# Designing a minibinder against a putative acetyltransferase

The site on this putative acetyltransferase from the Terrabacteria group poses a mixed chemical problem. Aromatic rings that favor burial lie among charged side chains and loop backbone that favor water or polar partners. A binder has to cover the rings without leaving the polar groups unsatisfied.

Target sequence: MLIISILNSSEMIRKAENKDVVRIYELLKQIAKLHYNLYPDFFPNDEAKYNINEVSQLVNNEKIEIFVYLENEIVLGYLIGWYENDYFFVDDLCVDEKARGKNIGKKLMVYIDEEVKVNKIRLNVWSKNSSAINFYEKLGFEAFKQVMEKRK

Starting binder, 63 residues: MTEEERARERGKEAAREAQKLVREQGRSAIPELAEQKMAQLTDLEQKFFRIYVAQKLDVVLPR

Computed backbone of the complex, before any changes:
């Protein structure tokens, strides 16, 4: 499925620019809260994965690919990733909670599938995030390994 | 600043540094980089380092 066949005229996916830094940071805070709520013992409650200064650095780093989805000029989702050896690693995929149900995550992943220059895409998903697991499985991802811990 | 707050900040900064190095060296370097960072940290600092590594690298480090 080609990305151009599933985007209407009010939608766009493009590489992130400096003007997107604040919105990307706002969305990073949303997904950080989701992970903390799922795993309060494993995740901090006091900051996002990247602070705003780090987001600016990532946007300007030639080795980092950041794509944003816009509807009517408003950034509603992003994907951060980079190439490692023979695969593209998706570091983070986030959709604004107010824009859920619009297939934005799928549109970003279809865009990446067309855009990347390797035939493998790899990512990590936390086990309690069942909706993300289901989403990636429907897109053809297959899990390799699980980390399991028993506390006595 | 309390000792716990200082330890949290040191653990967080160590995790930030590890995250930068992983982007340069690849995710296969995580076990060695984490071992190197933890060797320079107290037990309390290591507790916070593990928390921030989970956030920044999506990895659960052994205790």
């Amino acid at each position: 499925m080609l990305i151009i066949s599933i985007l209407n005229s009010s939608e766009m996916i493009r590489k992130a620019e400096n003007k997107d830094v604040v919105r990307i940071y706002e969305l990073l805070k949303q997904i950080a809260k989701l992970h903390y709520n799922l795993y309060p013992d494993f995740f901090p409650n006091d900051e996002a994965k990247y602070n705003i200064n780090e987001v600016s650095q990532l946007v300007n780093n030639e080795k980092i690919e950041i794509f944003v989805y816009l509807e009517n000029e408003i950034v509603l989702g992003y994907l951060i990733g980079w190439y490692e050896n023979d695969y593209f690693f998706v570091d983070d995929l986030c959709v604004d909670e107010k824009a859920r149900g619009k297939n934005i995550g799928k549109k970003l992943m279809v865009y990446i599938d067309e855009e990347v220059k390797v035939n493998k895409i790899r990512l990590n998903v936390w086990s309690k995030n069942s909706s993300a697991i289901n989403f990636y499985e429907k897109l053809g991802f297959e899990a390799f390994k699980q980390v399991m811990e028993k506390r006595k | 600043m309390t000792e716990e707050e200082r330890a949290r900040e040191r653990g967080k900064e160590a995790a930030r540094e590890a995250q930068k190095l992983v982007r340069e060296q690849g995710r296969s370097a995580i076990p060695e980089l984490a071992e190197q960072k933890m060797a320079q940290l107290t037990d309390l600092e290591q507790k916070f380092f593990r928390i921030y590594v989970a956030q920044k690298l999506d990895v659960v480090l052994p205790r």

The structures are computed, and so is every verdict on whether binding rises, falls or holds steady; none is measured. Each design is made from the best design so far and compared with it. All mutations are in the binder.

## Design 1: T42->S

Binder T42 lies in a loop with no lasting target contact. T42->S is predicted to have essentially no effect on binding. Serine makes no steady contact either, so the missing methyl group probably matters little here. The starting binder remains the best design so far.

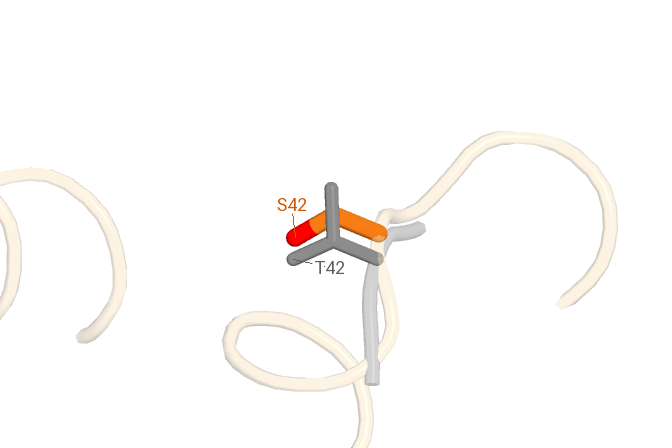
T42->S, with no target residue near enough to draw; close-ups show the old side chain in gray, the new one in orange and target residues in blue. Dashes in these pictures mark polar contacts in a single prediction; the description keeps to bonds found in a majority of the models.

## Design 2: P31->D and I51->A

Binder P31, in helix 2, makes no steady target contact, while I51, in helix 3, packs against target F43 and P44. Predicted target engagement improves, and both mutations are carried forward.

D31 also stays off the target, and A51 keeps only the contact with P44. Binder A54 now reaches target F43 and binder Q55 hydrogen-bonds to target N45, although binder R8, K12 and Y52 lose their links to target D46. Alanine may let helix 3 settle differently, or replacing proline may help helix 2; the paired change cannot distinguish these.

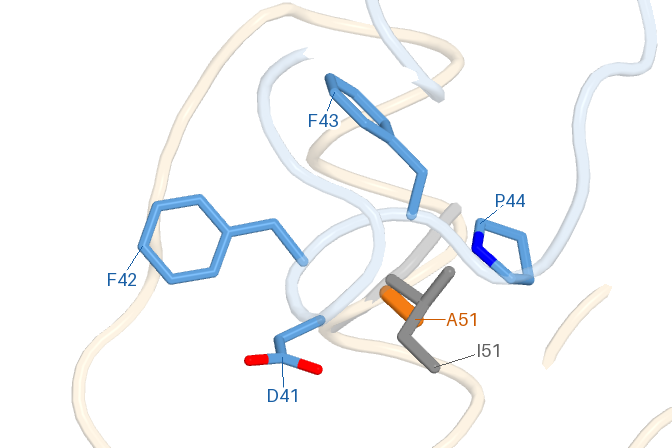
I51->A beside target D41, F42, F43 and P44.

## Design 3: D58->L

Binder D58, in the loop after helix 3, forms a salt bridge with target K49 and both hydrogen-bonds to and packs against target W126. It also sits near the like charge of target D91. The predicted binding outlook for D58->L is strongly negative, and it is dropped.

The model cannot place this variant reliably. Leucine is similar in size but can neither pair with lysine nor accept a hydrogen bond, and those losses probably outweigh any relief from repulsion.

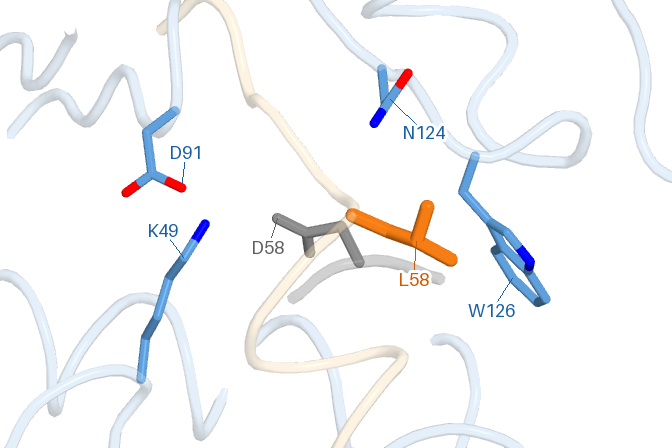
D58->L among target K49, D91, N124 and W126.

## Design 4: R8->F and Y52->V

Binder R8, in helix 1, only grazes target P44, while Y52, in helix 3, packs against it. The pair is expected to leave the binder holding the target far less tightly, and neither is kept.

No dependable binding arrangement emerges. Valine removes a ring that suits stacking on proline and is less favorable in a helix, but the new phenylalanine could also be responsible.

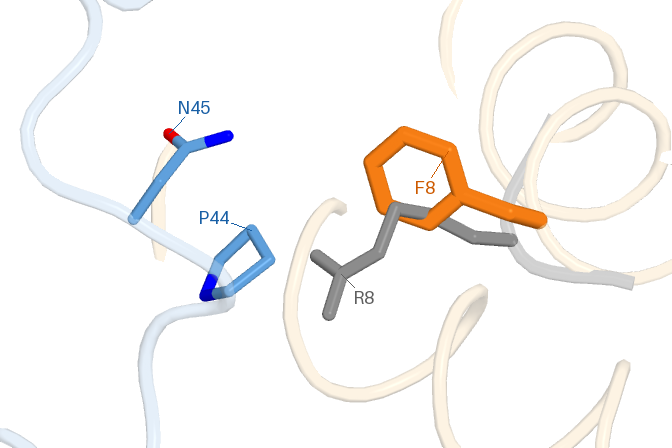
R8->F near target P44 and N45, with the variant laid onto the earlier design's pose.

## Design 5: A54->F and K56->D

In helix 3, binder A54 packs against target F43 and W126, and K56 lightly brushes target K49. These mutations are predicted to weaken binding sharply and are discarded.

The variant's position on the target is uncertain. Phenylalanine may overfill the space between the target's rings, and aspartate brings a negative charge toward an already acidic region. Either could contribute.

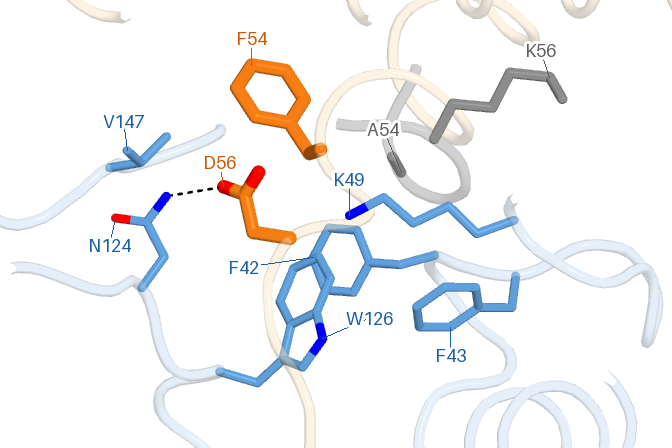
A54->F and K56->D with target F42, F43, K49, N124, W126 and V147.

## Design 6: R27->H and Q55->H

Binder R27, in helix 2, packs against target E84 and F89 and hydrogen-bonds to E84 through its own backbone. Binder Q55 packs against target F43 and P44 and hydrogen-bonds to N45 and the E47 backbone. Modelled target engagement falls, so the pair is set aside.

H27 keeps the arginine's contacts and adds a hydrogen bond to E84. H55 keeps the packing and the backbone bond but loses N45. A rigid ring may fit this loop less well than glutamine's flexible amide, though neither mutation is tested alone.

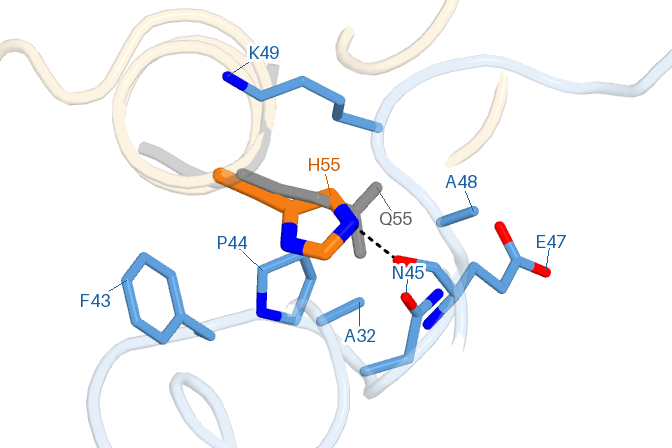
Q55->H with target F43, P44, N45, E47, A48 and K49.

## Design 7: L57->F

Binder L57, at the end of helix 3, makes only glancing contact with target N124. The computed outlook for L57->F is negative, and leucine stays.

Phenylalanine is no closer to engaging N124. Neighboring binder residues gain contacts with target K49 and N124, but in helix 1, K12, Q19 and R23 lose theirs with target E47, Y50 and L58, respectively. The larger ring may shift the helices against each other.

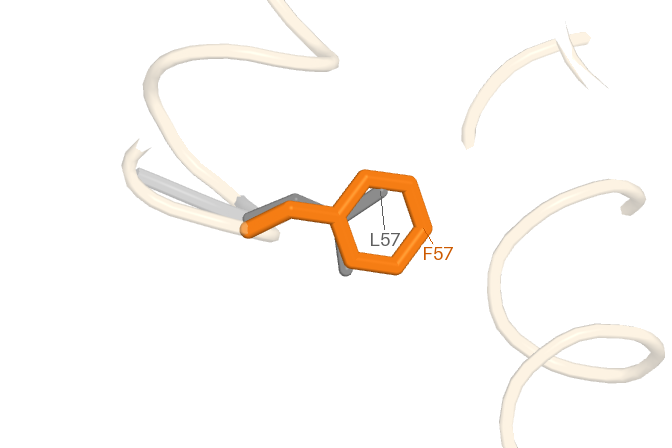
L57->F, with no target residue within drawing range.

## Design 8: R23->L

Binder R23, in helix 1, lies against target L58 and W82. R23->L is predicted to leave the binder gripping the target more tightly, and it joins the best design so far.

L23 keeps only the W82 contact. Binder R27 now also packs against target W82, A54 against F42, and V60 against V147, while Q55 leaves F43. Leucine plausibly suits this hydrophobic patch because it covers the tryptophan without bringing a charge that needs water.

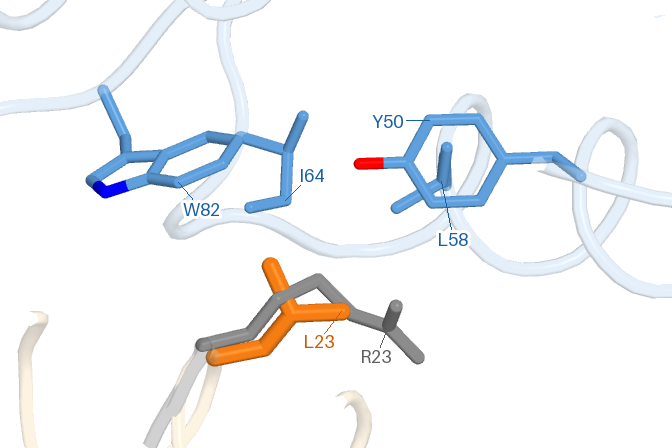
R23->L with target Y50, L58, I64 and W82.

## Design 9: S28->W and R63->K

Binder S28, in helix 2, skims target E84, and the C-terminal R63 has no persistent target contact. The mutations are predicted to weaken binding and are not retained.

Tryptophan still only skims E84, lysine finds no partner, and binder Q55 regains target F43. These contacts do not explain the decline.

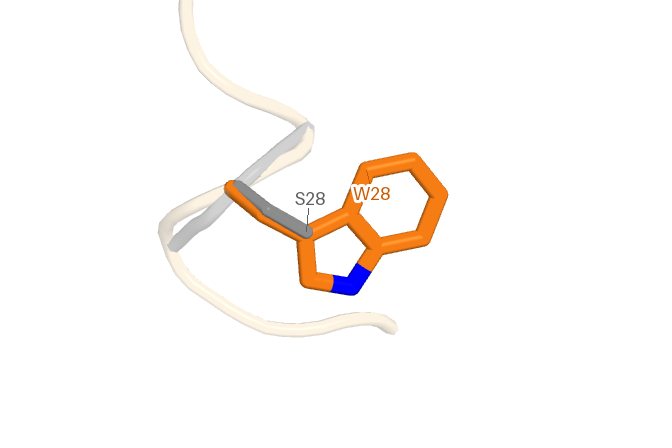
S28->W, with no target residue close enough to show.

## Design 10: D31->P and A51->E

Binder D31 has no steady target contact, and A51 rests against target P44. Predicted engagement is reduced, so D31 and A51 stay.

The restored proline makes no steady contact. E51 packs against target F42, F43 and P44, and binder R63 pairs with target E149. However, binder Y52 and Q55 lose hydrogen bonds to target N45 and its backbone, respectively, and binder A54 leaves target F42. A charged, larger residue may sit poorly among these rings, but proline could share the cost.

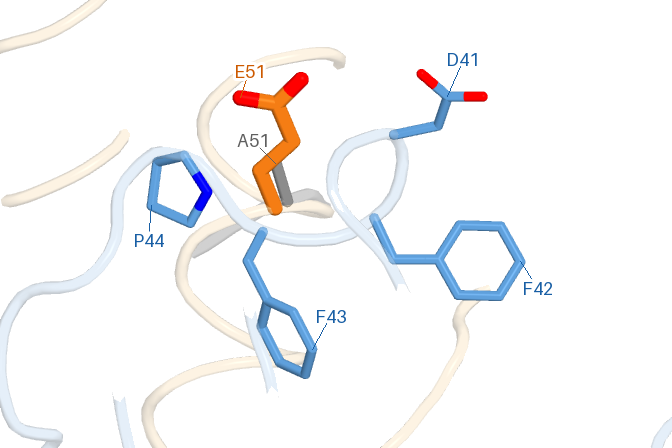
A51->E beside target D41, F42, F43 and P44.

## Design 11: L23->K and K56->R

Binder L23 packs against target W82, and K56 is in marginal contact with target K49. The modelled binding outlook is strongly negative, and the pair is dropped.

K23 still touches W82, and R56 forms a salt bridge with target E54. Binder K12 loses target E47, while binder Q19 trades its Y50 packing and K49 backbone bond for a hydrogen bond to target Y50. Returning charge to position 23 is a plausible cost, consistent with design 8, although R56 may also disturb the fit.

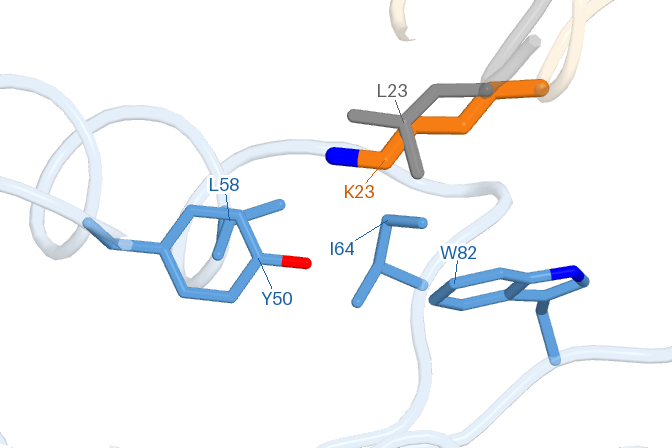
L23->K with target Y50, L58, I64 and W82.

## Design 12: R8->E and A18->M

Binder R8 now hydrogen-bonds to the backbone of target P44, while A18, also in helix 1, has no lasting target contact. Together, the mutations are expected to tighten binding, and both are carried forward.

Neither new residue contacts the target steadily, so the interface does not explain the gain. An effect on the binder's own fold is possible.

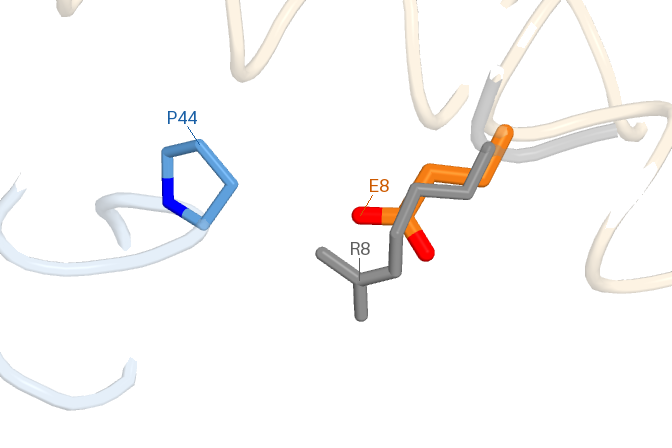
R8->E near target P44.

## Design 13: A54->R and K56->Q

Binder A54 nestles against target F42, F43 and W126, while K56 grazes target K49. This pair is predicted to weaken binding greatly and is discarded.

R54 packs against F42 and F43 and hydrogen-bonds to the F42 backbone, but loses W126. Q56 remains peripheral. As in design 5, bulk at position 54 may be the problem, yet both designs also remove K56.

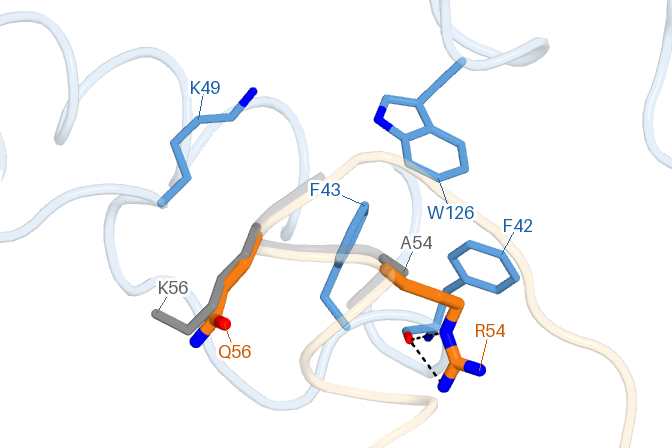
A54->R and K56->Q with target F42, F43, K49 and W126.

## Design 14: R27->M

Binder R27 still packs against target E84 and F89, with its backbone hydrogen-bonded to E84. Computed engagement with R27->M is comparable, and the best design so far keeps arginine.

Methionine reproduces all of these contacts. The position therefore seems to rely on its backbone and a long packing surface more than on positive charge.

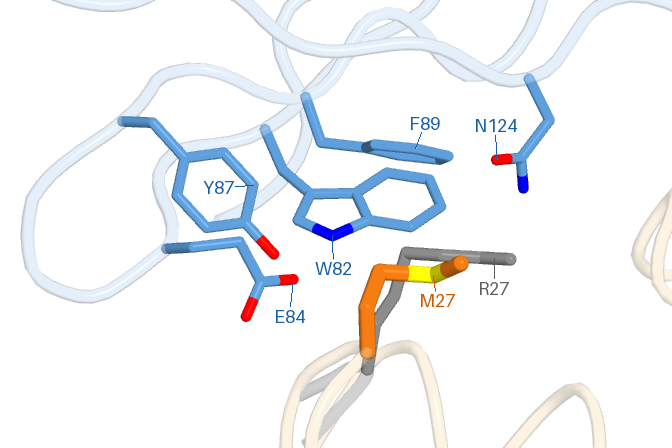
R27->M with target W82, E84, Y87, F89 and N124.

## Design 15: K12->R and Y52->W

Binder K12, in helix 1, forms a salt bridge with target E47. Binder Y52 packs against target P44 and hydrogen-bonds to N45. The predicted outlook is negative, and neither mutation is kept.

R12 preserves the salt bridge, while W52 keeps P44 but loses N45. The missing tyrosine hydroxyl is a likely explanation, though an effect of arginine is not excluded.

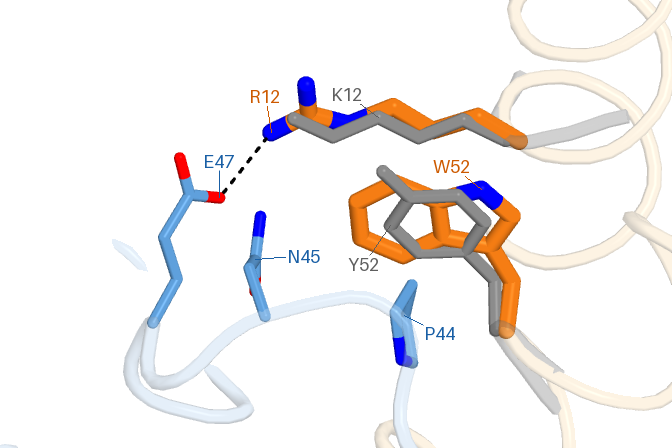
Y52->W and K12->R with target P44, N45 and E47.

## Design 16: Q55->R and K56->D

Binder Q55 packs against target P44 and hydrogen-bonds to the N45 side chain and the backbone of N45 and E47. Binder K56 only brushes target K49. The variant is expected to bind far less tightly and is set aside.

R55 packs against target F43, P44 and K49 but loses the hydrogen bonds, and D56 hardly engages. Helix 1 contacts also rearrange, with binder K12 losing target E47. Arginine probably cannot replace an amide that both donates and accepts hydrogen bonds, although D56 may contribute.

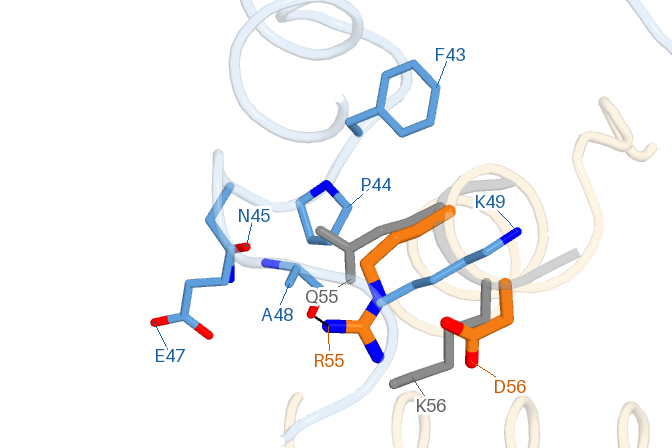
Q55->R and K56->D with target F43, P44, N45, E47, A48 and K49.

## Design 17: G26->R and R27->Q

Binder G26, in the turn before helix 2, lies at the edge of target E84. Binder R27 makes its backbone bond to E84 and packs against E84 and F89. The mutations are predicted to weaken binding severely and are dropped.

The model finds no trustworthy placement. Since position 27 tolerates methionine, suspicion falls on losing glycine, which allows turn geometries that other residues resist. Glutamine's role remains unresolved.

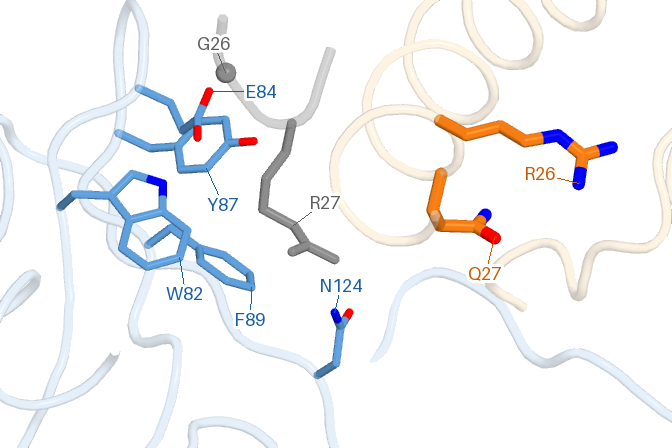
R27->Q and G26->R near target W82, E84, Y87, F89 and N124, with the variant laid onto the earlier design's pose.

## The final design: R8->E, A18->M, R23->L, P31->D and I51->A

Design 12 is the best overall. Its predicted binding is far better than the starting binder's, and its interface is modelled with confidence.

Final sequence: MTEEERAEERGKEAAREMQKLVLEQGRSAIDELAEQKMAQLTDLEQKFFRAYVAQKLDVVLPR

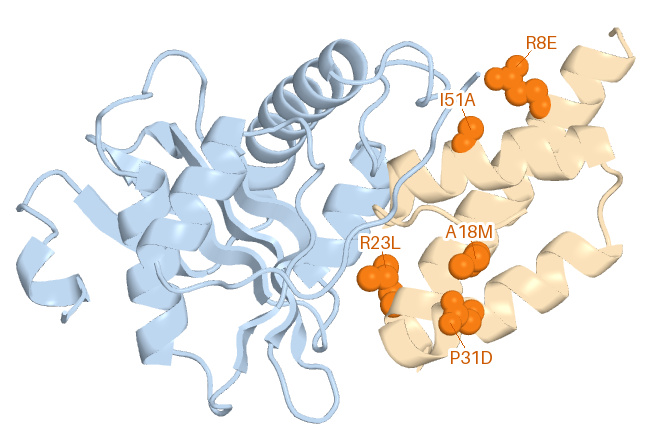
The final complex, with the target in pale blue, the binder in pale orange and side chains that differ from the start as orange spheres.

## What the predictions favor against this target

The predictions favor a compact, uncharged hydrophobic residue at binder position 23, against target W82, and an aspartate at 58, pairing with target K49 and W126. Arginine and methionine serve about equally at 27, against target E84 and F89. Each of these preferences rests on an isolated mutation.

Paired mutations suggest, less firmly, that helix 3 needs small residues at 51 and 54, against target P44 and the F42, F43 and W126 rings. They also favor tyrosine at 52 and glutamine at 55, which combine packing on P44 with hydrogen bonds to that target loop. Binder K12 pairs with target E47, Q19 packs against target Y50, and V60 covers target F42, W126 and V147, though none is varied alone.

The changes to avoid are leucine at 58, positive charge at 23, and added bulk at 54 or 57. G26 and K56 are safest left alone: every design replacing either is predicted to bind far worse, albeit always with another mutation present. A new salt bridge or wider packing is not enough by itself, and often comes at the expense of existing contacts.